Nanobody variants against a bacterial GIY-YIG domain-containing protein

Target sequence: MKQFYYIYVLRSLKDEKNYTGYTKNLKLRFEQHTNGEVESTRNRRPLVLIYFEGCLNQQDAMHREKYLKTHYGIMYLKNRLKQWSNEGSNLI

Starting nanobody (both chains are numbered sequentially, with no antibody scheme): QVQLVESGGGLVQPGGRLRLSCAASGFTFSSYYMQWYRQSPGTERELVAAINSSGSRTDYGDSVKGRFTISRDNAKTTVYLEMNSLKPEDTATYYCSAVDLFPRYWGRGTQVTVSS

Folding the sequences together gives this model.
């Protein structure tokens, strides 16, 4: 069985901006963010996982991650999560 | 039904000590990361301390490192925050939070006031 590769998006409840990354192990990577082991998000906690995608090829996942960080990818994601955004994140 | 109930807050003099508790129910506590956050009126919510599910790894906000200690008791489904050498700047509402992929839970908070 081939390994899934995940592209994931976190929302910072501190600054209300997103973080996009990729990983082979979604649960472990989210735990690393939560526990302050990822420098780029350590001071942006609390973080909420709001979206992820999976595929079977690492280069495809990395390409997708780069796309989602572009202006067009940001707009794609905003539209993709429109209903969630309209209902609000009532995590507090 | 998930509940996180903080207790142990109060009024204390500078240099004093407090121990906060957060009792958890309604979910598998031993699978969750636990965190303490604090917030003063007009400020953003600030991470104070974090502890992984087993208790083997911890992290602290820079302003409390060396003064505060987070711990957990999975058998009692409770997370603790030992606060030593308290300063007026530590005055805030303190919230516990339980974190896994989905969902994140928050308590209602307990007030800590450090005042001479």
């Amino acid at each position: 069985m081939k390994q899934f590769y995940y592209i994931y998006v976190l929302r910072s409840l501190k600054d209300e901006k997103n973080y996009t990354g990729y990983t082979k192990n979604l649960k472990l990577r989210f735990e690393q963010h939560t526990n302050g082991e990822v420098e780029s998000t350590r001071n942006r906690r609390p973080l909420v996982l709001i979206y992820f995608e999976g595929c079977l090829n690492q280069q495809d996942a990395m390409h997708r991650e780069k796309y989602l960080k572009t202006h067009y990818g940001i707009m794609y994601l905003k539209n993709r999560l429109k209903q969630w955004s309209n209902e609000g994140s009532n995590l507090i | 039904q998930v509940q996180l109930v903080e207790s142990g807050g109060g009024l204390v003099q500078p240099g004093g000590r407090l121990r906060l508790s957060c009792a958890a129910s309604g979910f598998t506590f031993s699978s969750y990361y636990m965190q303490w956050y604090r917030q003063s009126p007009g400020t953003e919510r600030e991470l104070v301390a974090a502890i992984n599910s087993s208790g083997s790894r911890t992290d602290y906000g820079d302003s409390v490192k060396g003064r505060f200690t987070i711990s957990r008791d999975n058998a009692k489904t409770t997370v603790y925050l030992e606060m030593n050498s308290l300063k007026p700047e530590d005055t805030a509402t303190y919230y516990c939070s339980a974190v896994d992929l989905f969902p994140r839970y928050w308590g209602r908070g307990t007030q800590v006031t450090v005042s001479s």

Nothing here is measured: the structures and outcomes are all computed predictions.

Variant 1. Tyr33Asn with Ala50Thr appears to improve predicted binding over the start. In CDR1, Tyr33 packs against target Glu31, Thr34 and Asn35; asparagine still touches the first two and hydrogen bonds to Asn35. In CDR2, Ala50 hardly reaches the target, whereas threonine also bonds to Asn35. Satisfying that amide plausibly outweighs two lost framework contacts. This becomes the best design so far, the base and comparison for what follows.

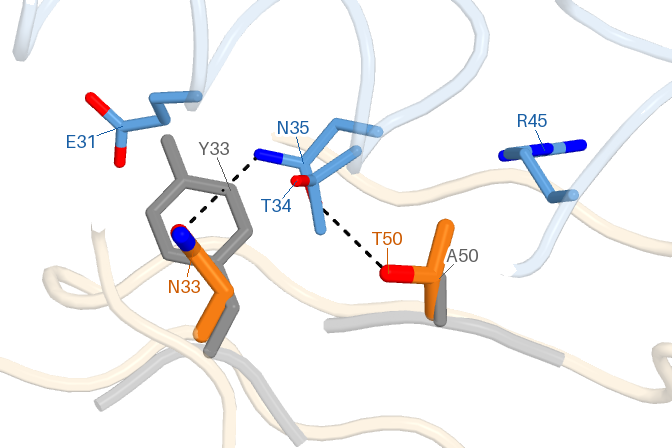
Tyr33Asn and Ala50Thr beside target Glu31, Thr34 and Asn35, with old side chains gray, new ones orange and target residues blue. Throughout, dashed lines are the polar contacts of just the one model drawn; the text counts only contacts that most of the models share.

Variant 2. If Tyr32Ser and Asn33Tyr are made, predicted binding is much poorer, with no reliable placement on the target. Tyrosine gives up Asn33's hydrogen bond to target Asn35, but the starting design docks with Tyr33, so that seems an incomplete explanation. Binder Tyr32 has no steady target contact and may support CDR1 instead. Both are dropped.

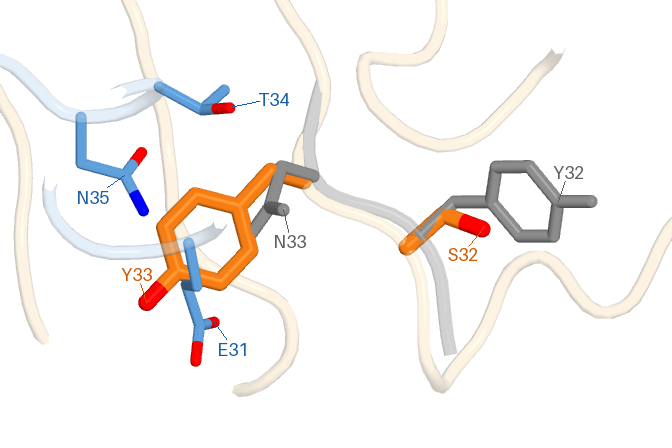
Asn33Tyr and Tyr32Ser laid onto the earlier pose, near target Glu31, Thr34 and Asn35.

Variant 3. The computed verdict on Asn33Tyr with Asp100Thr is greatly reduced binding, again without a trustworthy complex. Asp100, in CDR3, forms a salt bridge with target Lys27 that neutral threonine cannot make. Losing it along with Asn33's hydrogen bond may be too much. Neither stays.

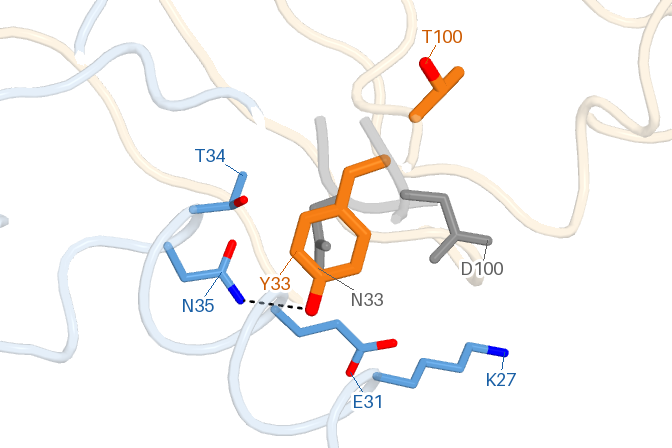
Asn33Tyr and Asp100Thr with target Lys27, Glu31, Thr34 and Asn35.

Variant 4. The complex bearing Asn33Ser and Asp100Glu is predicted to be tighter. Ser33 hydrogen bonds to target Glu31 as well as Asn35, and binder Ser53 gains a backbone bond to Glu31, perhaps because the smaller side chain lets CDR2 approach. The longer Glu100 keeps the salt bridge to target Lys27 and adds packing against it. Both are carried forward and share the credit.

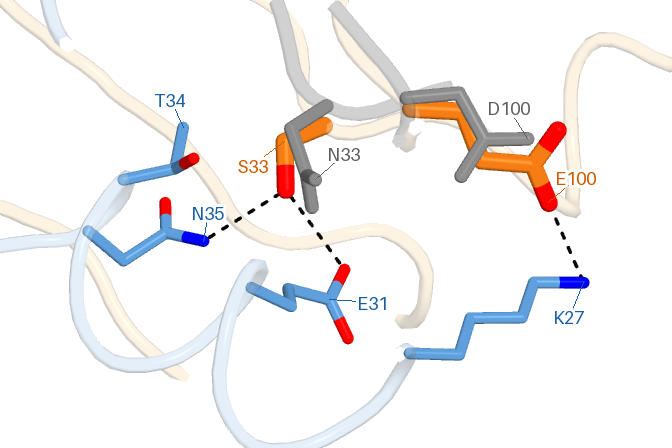
Asn33Ser and Asp100Glu with target Lys27, Glu31, Thr34 and Asn35.

Variant 5. Under Thr50Ser and Asp59Glu, modelled binding is much worse. Ser50 retains the hydrogen bond to target Asn35 without threonine's packing. Asp59, in CDR2, pairs with both target Arg42 and Arg45, but glutamate pairs only with Arg45. Binder Tyr60, Leu47 and Asn52 lose contacts too, suggesting a shift along this edge. The pair is discarded.

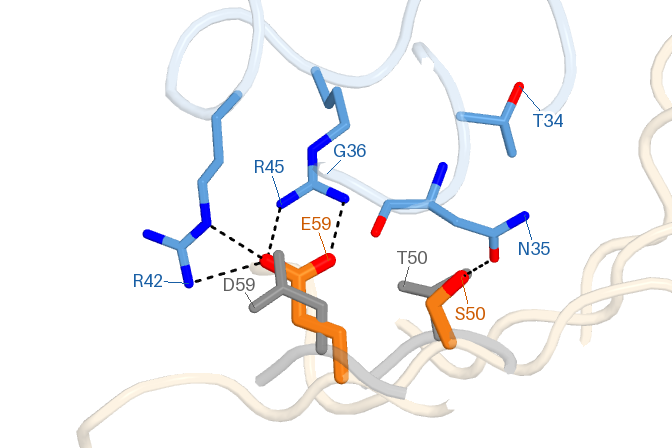
Asp59Glu and Thr50Ser with target Asn35, Arg42 and Arg45.

Variant 6. Val99Phe with Glu100Met appears to impair predicted binding severely, leaving no dependable pose. Val99, in CDR3, sits against target Phe30 and Thr34, where a ring might not fit, and methionine removes the charge facing target Lys27. Either could be responsible, and neither is kept.

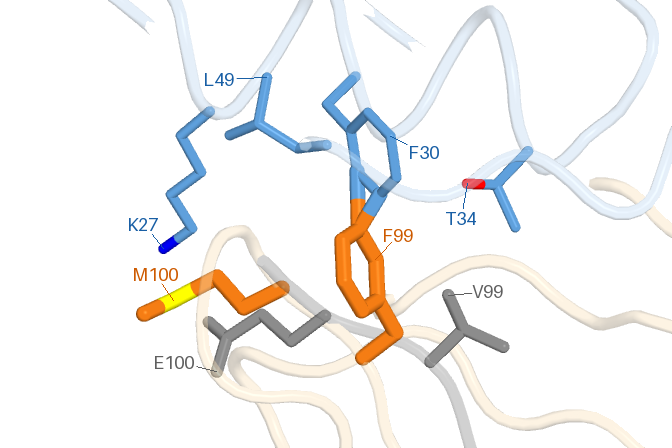
Val99Phe and Glu100Met with target Lys27, Phe30 and Thr34.

Variant 7. If Ser33Asp and Asn52Gln are made, binding is expected to be far poorer, and the docking becomes uncertain. Aspartate puts a negative charge where serine bonds to target Glu31, which probably causes repulsion. Glutamine also lengthens a CDR2 residue already resting on Glu31. Both are rejected.

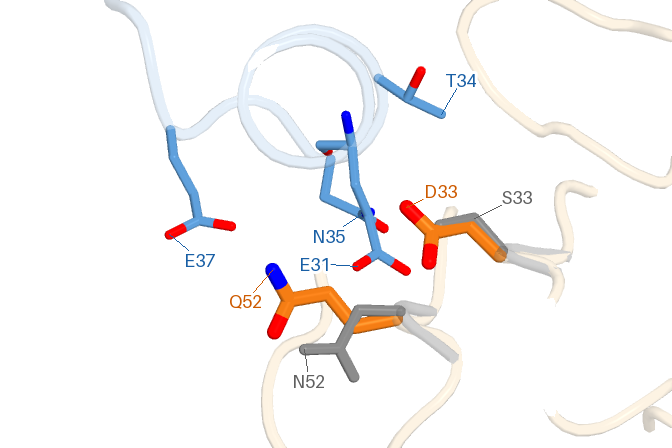
Ser33Asp and Asn52Gln superimposed on the earlier pose, near target Glu31, Asn35 and Glu37.

Variant 8. The computed verdict on Glu100Met alone is sharply reduced binding, with no convincing pose. Methionine has similar reach but cannot form the salt bridge to target Lys27, so an acid seems to matter in this design. That could account for variant 6 without blaming Phe99. Glu100 stays.

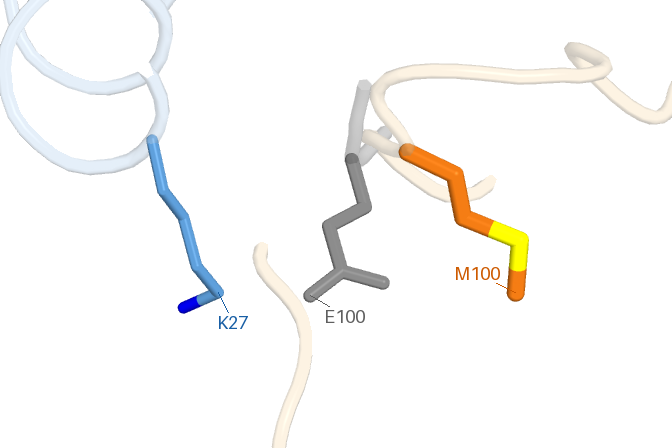
Glu100Met beside target Lys27.

Variant 9. The complex bearing Ser33Thr and Leu101Gly is predicted to be much looser, and its arrangement is unclear. Leu101, in CDR3, covers target Leu26, Lys27 and Phe30; glycine removes that hydrophobic packing and makes the loop more flexible. Threonine keeps a hydroxyl at binder position 33, but its extra methyl cannot be judged separately. Both are dropped.

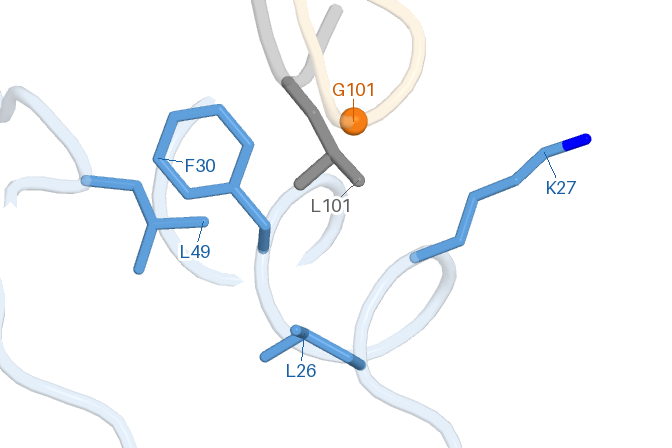
Leu101Gly with target Leu26, Lys27, Phe30 and Leu49.

Variant 10. Under Ser33Tyr and Asn52Pro, modelled binding is far worse. Tyrosine packs on target Glu31, Thr34 and Asn35 but makes neither of serine's hydrogen bonds. Proline, which has no backbone NH, loses Asn52's backbone bond to Asn35 and its packing on Glu31. Binder Thr50 and Ser53 lose their bonds too, and a few gains elsewhere apparently cannot compensate. Neither is retained.

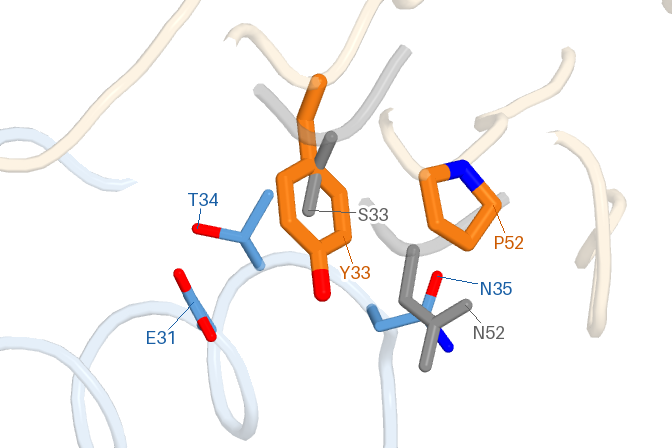
Ser33Tyr and Asn52Pro with target Glu31, Thr34 and Asn35.

Variant 11. Ser33Asp with Leu101Thr appears to weaken predicted binding greatly, and no credible complex emerges. Aspartate again brings like charge toward target Glu31, while small, polar threonine probably covers target Leu26 and Phe30 poorly. The two effects cannot be separated, and the variant is set aside.

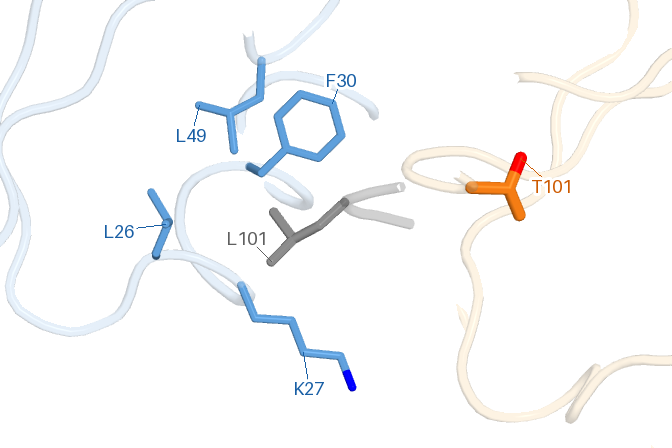
Leu101Thr laid onto the earlier pose, near target Leu26, Lys27, Phe30 and Leu49.

Variant 12. If Ser33Tyr and Ile51Phe are made, predicted binding is much poorer, with no settled pose. Tyrosine again displaces the serine bonded to target Glu31 and Asn35. Binder Ile51 only grazes Asn35, so any harm from phenylalanine may come through the shape of CDR2. Both are discarded.

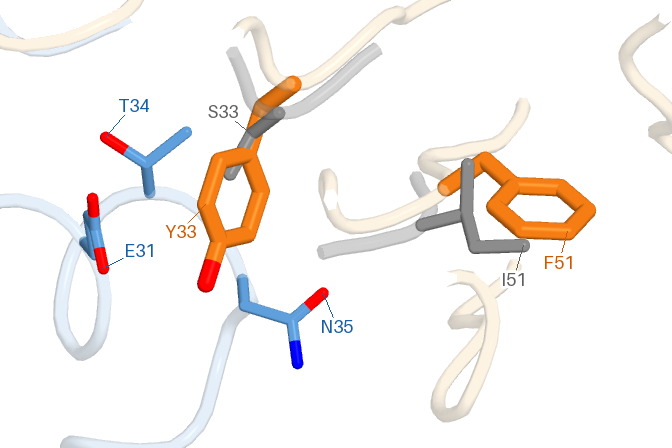
Ser33Tyr and Ile51Phe with target Glu31, Thr34 and Asn35.

Variant 13. The computed verdict on Thr50Ser alone is improved binding. Serine keeps the hydrogen bond to target Asn35 and adds one to the backbone of target Thr34. Binder Ile51 gains a backbone bond to Asn35, and Leu101 reaches target Leu49. Removing the methyl may allow a closer fit. Ser50 is carried forward, and the loss in variant 5 now points to Asp59Glu.

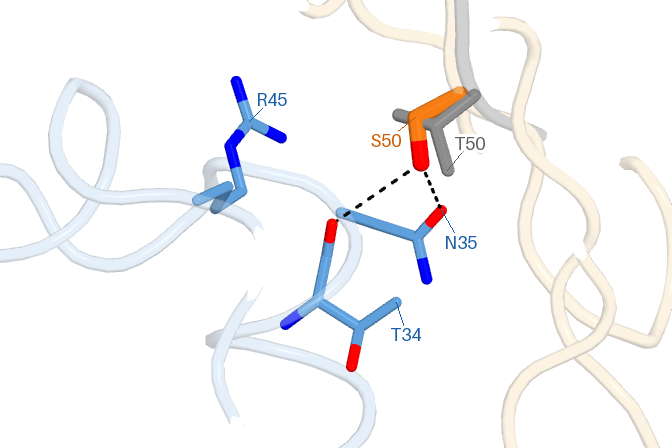
Thr50Ser with target Thr34, Asn35 and Arg45.

Variant 14. The complex bearing Thr58Phe and Pro103Ser is predicted to be tighter. Neither position, in CDR2 and CDR3 respectively, has a steady target contact before or after. Binder Val99 even lets go of target Thr34, and Glu100 loses its packing and salt bridge with target Lys27, so that bridge is apparently dispensable here. The contacts do not explain the gain; loop shape might. Both changes join the best design so far.

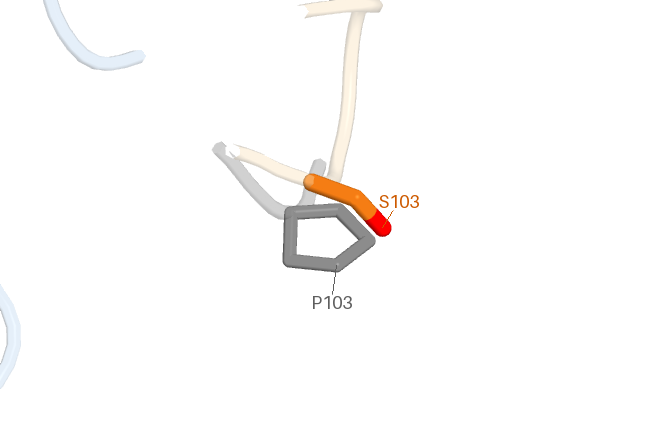
Pro103Ser, with no target residue close enough to draw.

Variant 15. Under Met34Val and Ser50Ala, modelled binding is essentially unaffected. Binder position 34 has no steady target contact either way. Alanine gives up serine's bonds to target Thr34 and Asn35, and binder Ser33 loses Asn35 too. However, binder Arg57 gains a backbone bond to Asn35 and Val99 regains Thr34, which may balance the losses. The best design so far stands.

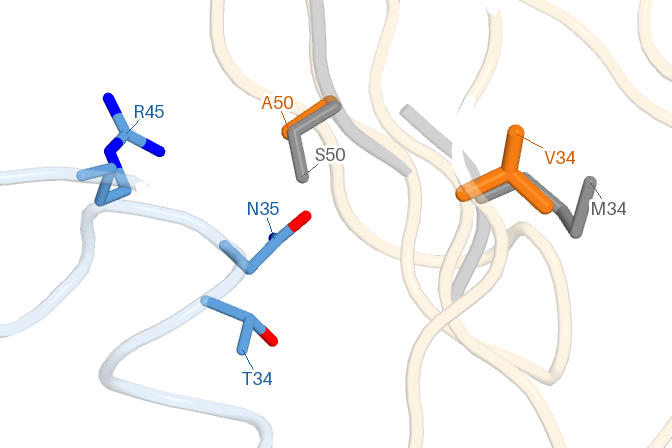
Ser50Ala and Met34Val with target Thr34, Asn35 and Arg45.

Variant 16. Leu101Asn with Arg104His appears to impair predicted binding heavily. Leucine packs on target Leu26, Phe30 and Leu49, whereas polar asparagine only brushes the area. Binder position 104 skims target Pro46 and Leu47 with either residue, so lost hydrophobic packing is the likelier cause. Hydrogen bonds to target Thr34 and Asn35 also go, and the return of Glu100's salt bridge is no rescue. Neither change stays.

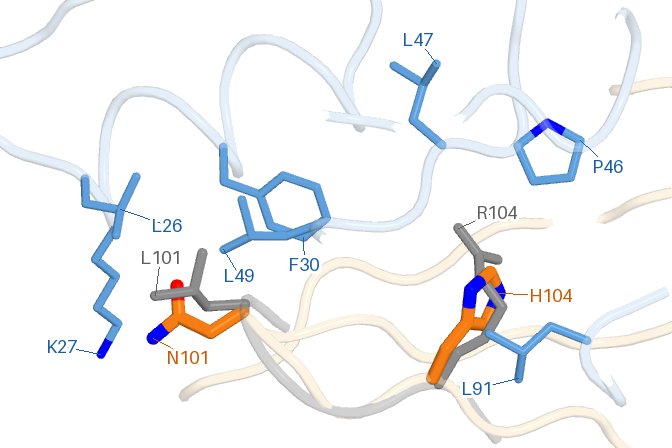
Leu101Asn and Arg104His with target Leu26, Phe30, Pro46, Leu47 and Leu49.

Variant 17. If Ser33Pro and Ile51Val are made, binding is expected to be far poorer. Proline rests on target Glu31 and Thr34 but cannot reproduce serine's bonds to Glu31 and Asn35, and binder Ser50 loses its bond to Thr34. Val51 preserves the backbone bond to Asn35, making proline the stronger suspect. Both are dropped.

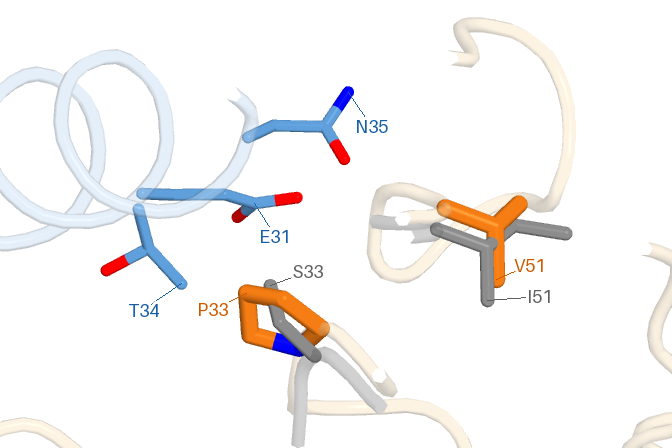
Ser33Pro and Ile51Val with target Glu31, Thr34 and Asn35.

Variant 18. The computed verdict on Ser33Ala with Val99Asn is reduced binding. Alanine loses serine's hydrogen bonds and scarcely contacts the target. Asn99 trades valine's packing on target Phe30 for a bond to Thr34, while binder Gln35 and Ser50 lose theirs to the Thr34 backbone. The new bond seems a poor exchange, and the pair is not kept.

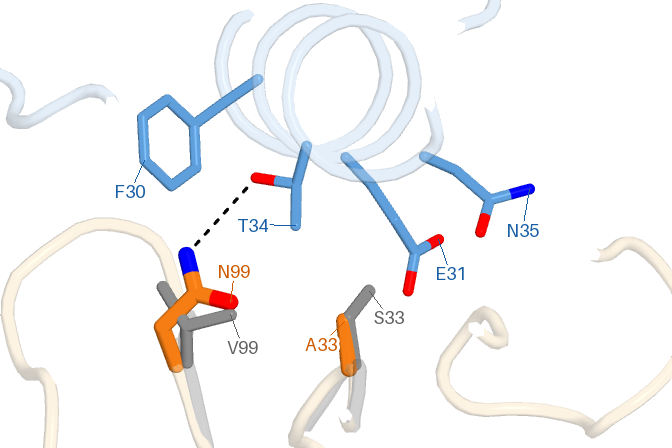
Val99Asn and Ser33Ala with target Phe30, Glu31, Thr34 and Asn35.

Variant 19. The complex bearing Arg57His and Leu101Met is predicted to be about as tight as the best design so far. Histidine, in CDR2, still packs on target Glu37 but lacks arginine's salt bridge. Methionine covers target Leu26, Phe30 and Leu49 as leucine does, and adds Lys27. Both may be tolerated, or their effects may cancel. Neither is adopted.

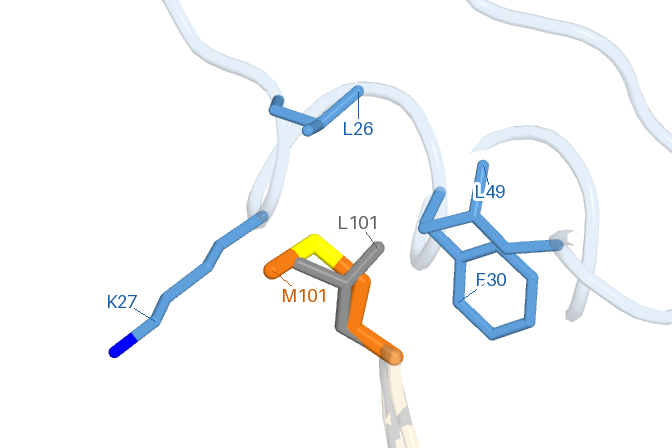
Leu101Met with target Leu26, Lys27, Phe30 and Leu49.

The overall best is variant 14, which carries Tyr33Ser, Ala50Ser, Thr58Phe, Asp100Glu and Pro103Ser. Its interface is confidently modelled, and its predicted binding is far better than the start's.

Final sequence: QVQLVESGGGLVQPGGRLRLSCAASGFTFSSYSMQWYRQSPGTERELVASINSSGSRFDYGDSVKGRFTISRDNAKTTVYLEMNSLKPEDTATYYCSAVELFSRYWGRGTQVTVSS

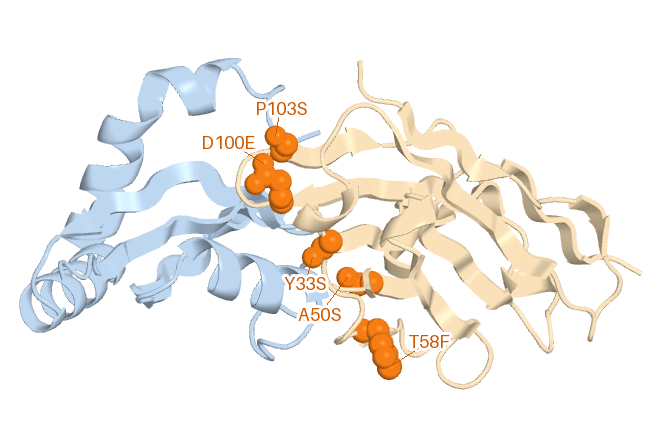
The final complex, with the target pale blue, the binder pale orange and side chains differing from the start as orange spheres.

Against target Glu31, Thr34 and Asn35, the predictions favor small hydrogen-bonding side chains: serine at binder positions 33 and 50, supported by binder Gln35 and residues 51 to 53. Position 50 looks more forgiving, since a variant with alanine there holds level. Every variant replacing Ser33 fares worse, though always alongside a second change.

On target Leu26, Phe30, Leu49 and Phe52, they favor hydrophobic cover from binder Val99, Leu101 and Phe102. Methionine looks acceptable at 101, while variants with glycine or polar residues there fare badly.

Facing target Arg42 and Arg45, they favor binder Asp59, with Asp62 also pairing with Arg42. An acid at binder position 100, near target Lys27, is worth keeping, although the final model lacks that salt bridge. The clearest things to avoid are methionine at 100 and glutamate at 59, followed by bulk, negative charge or proline at 33.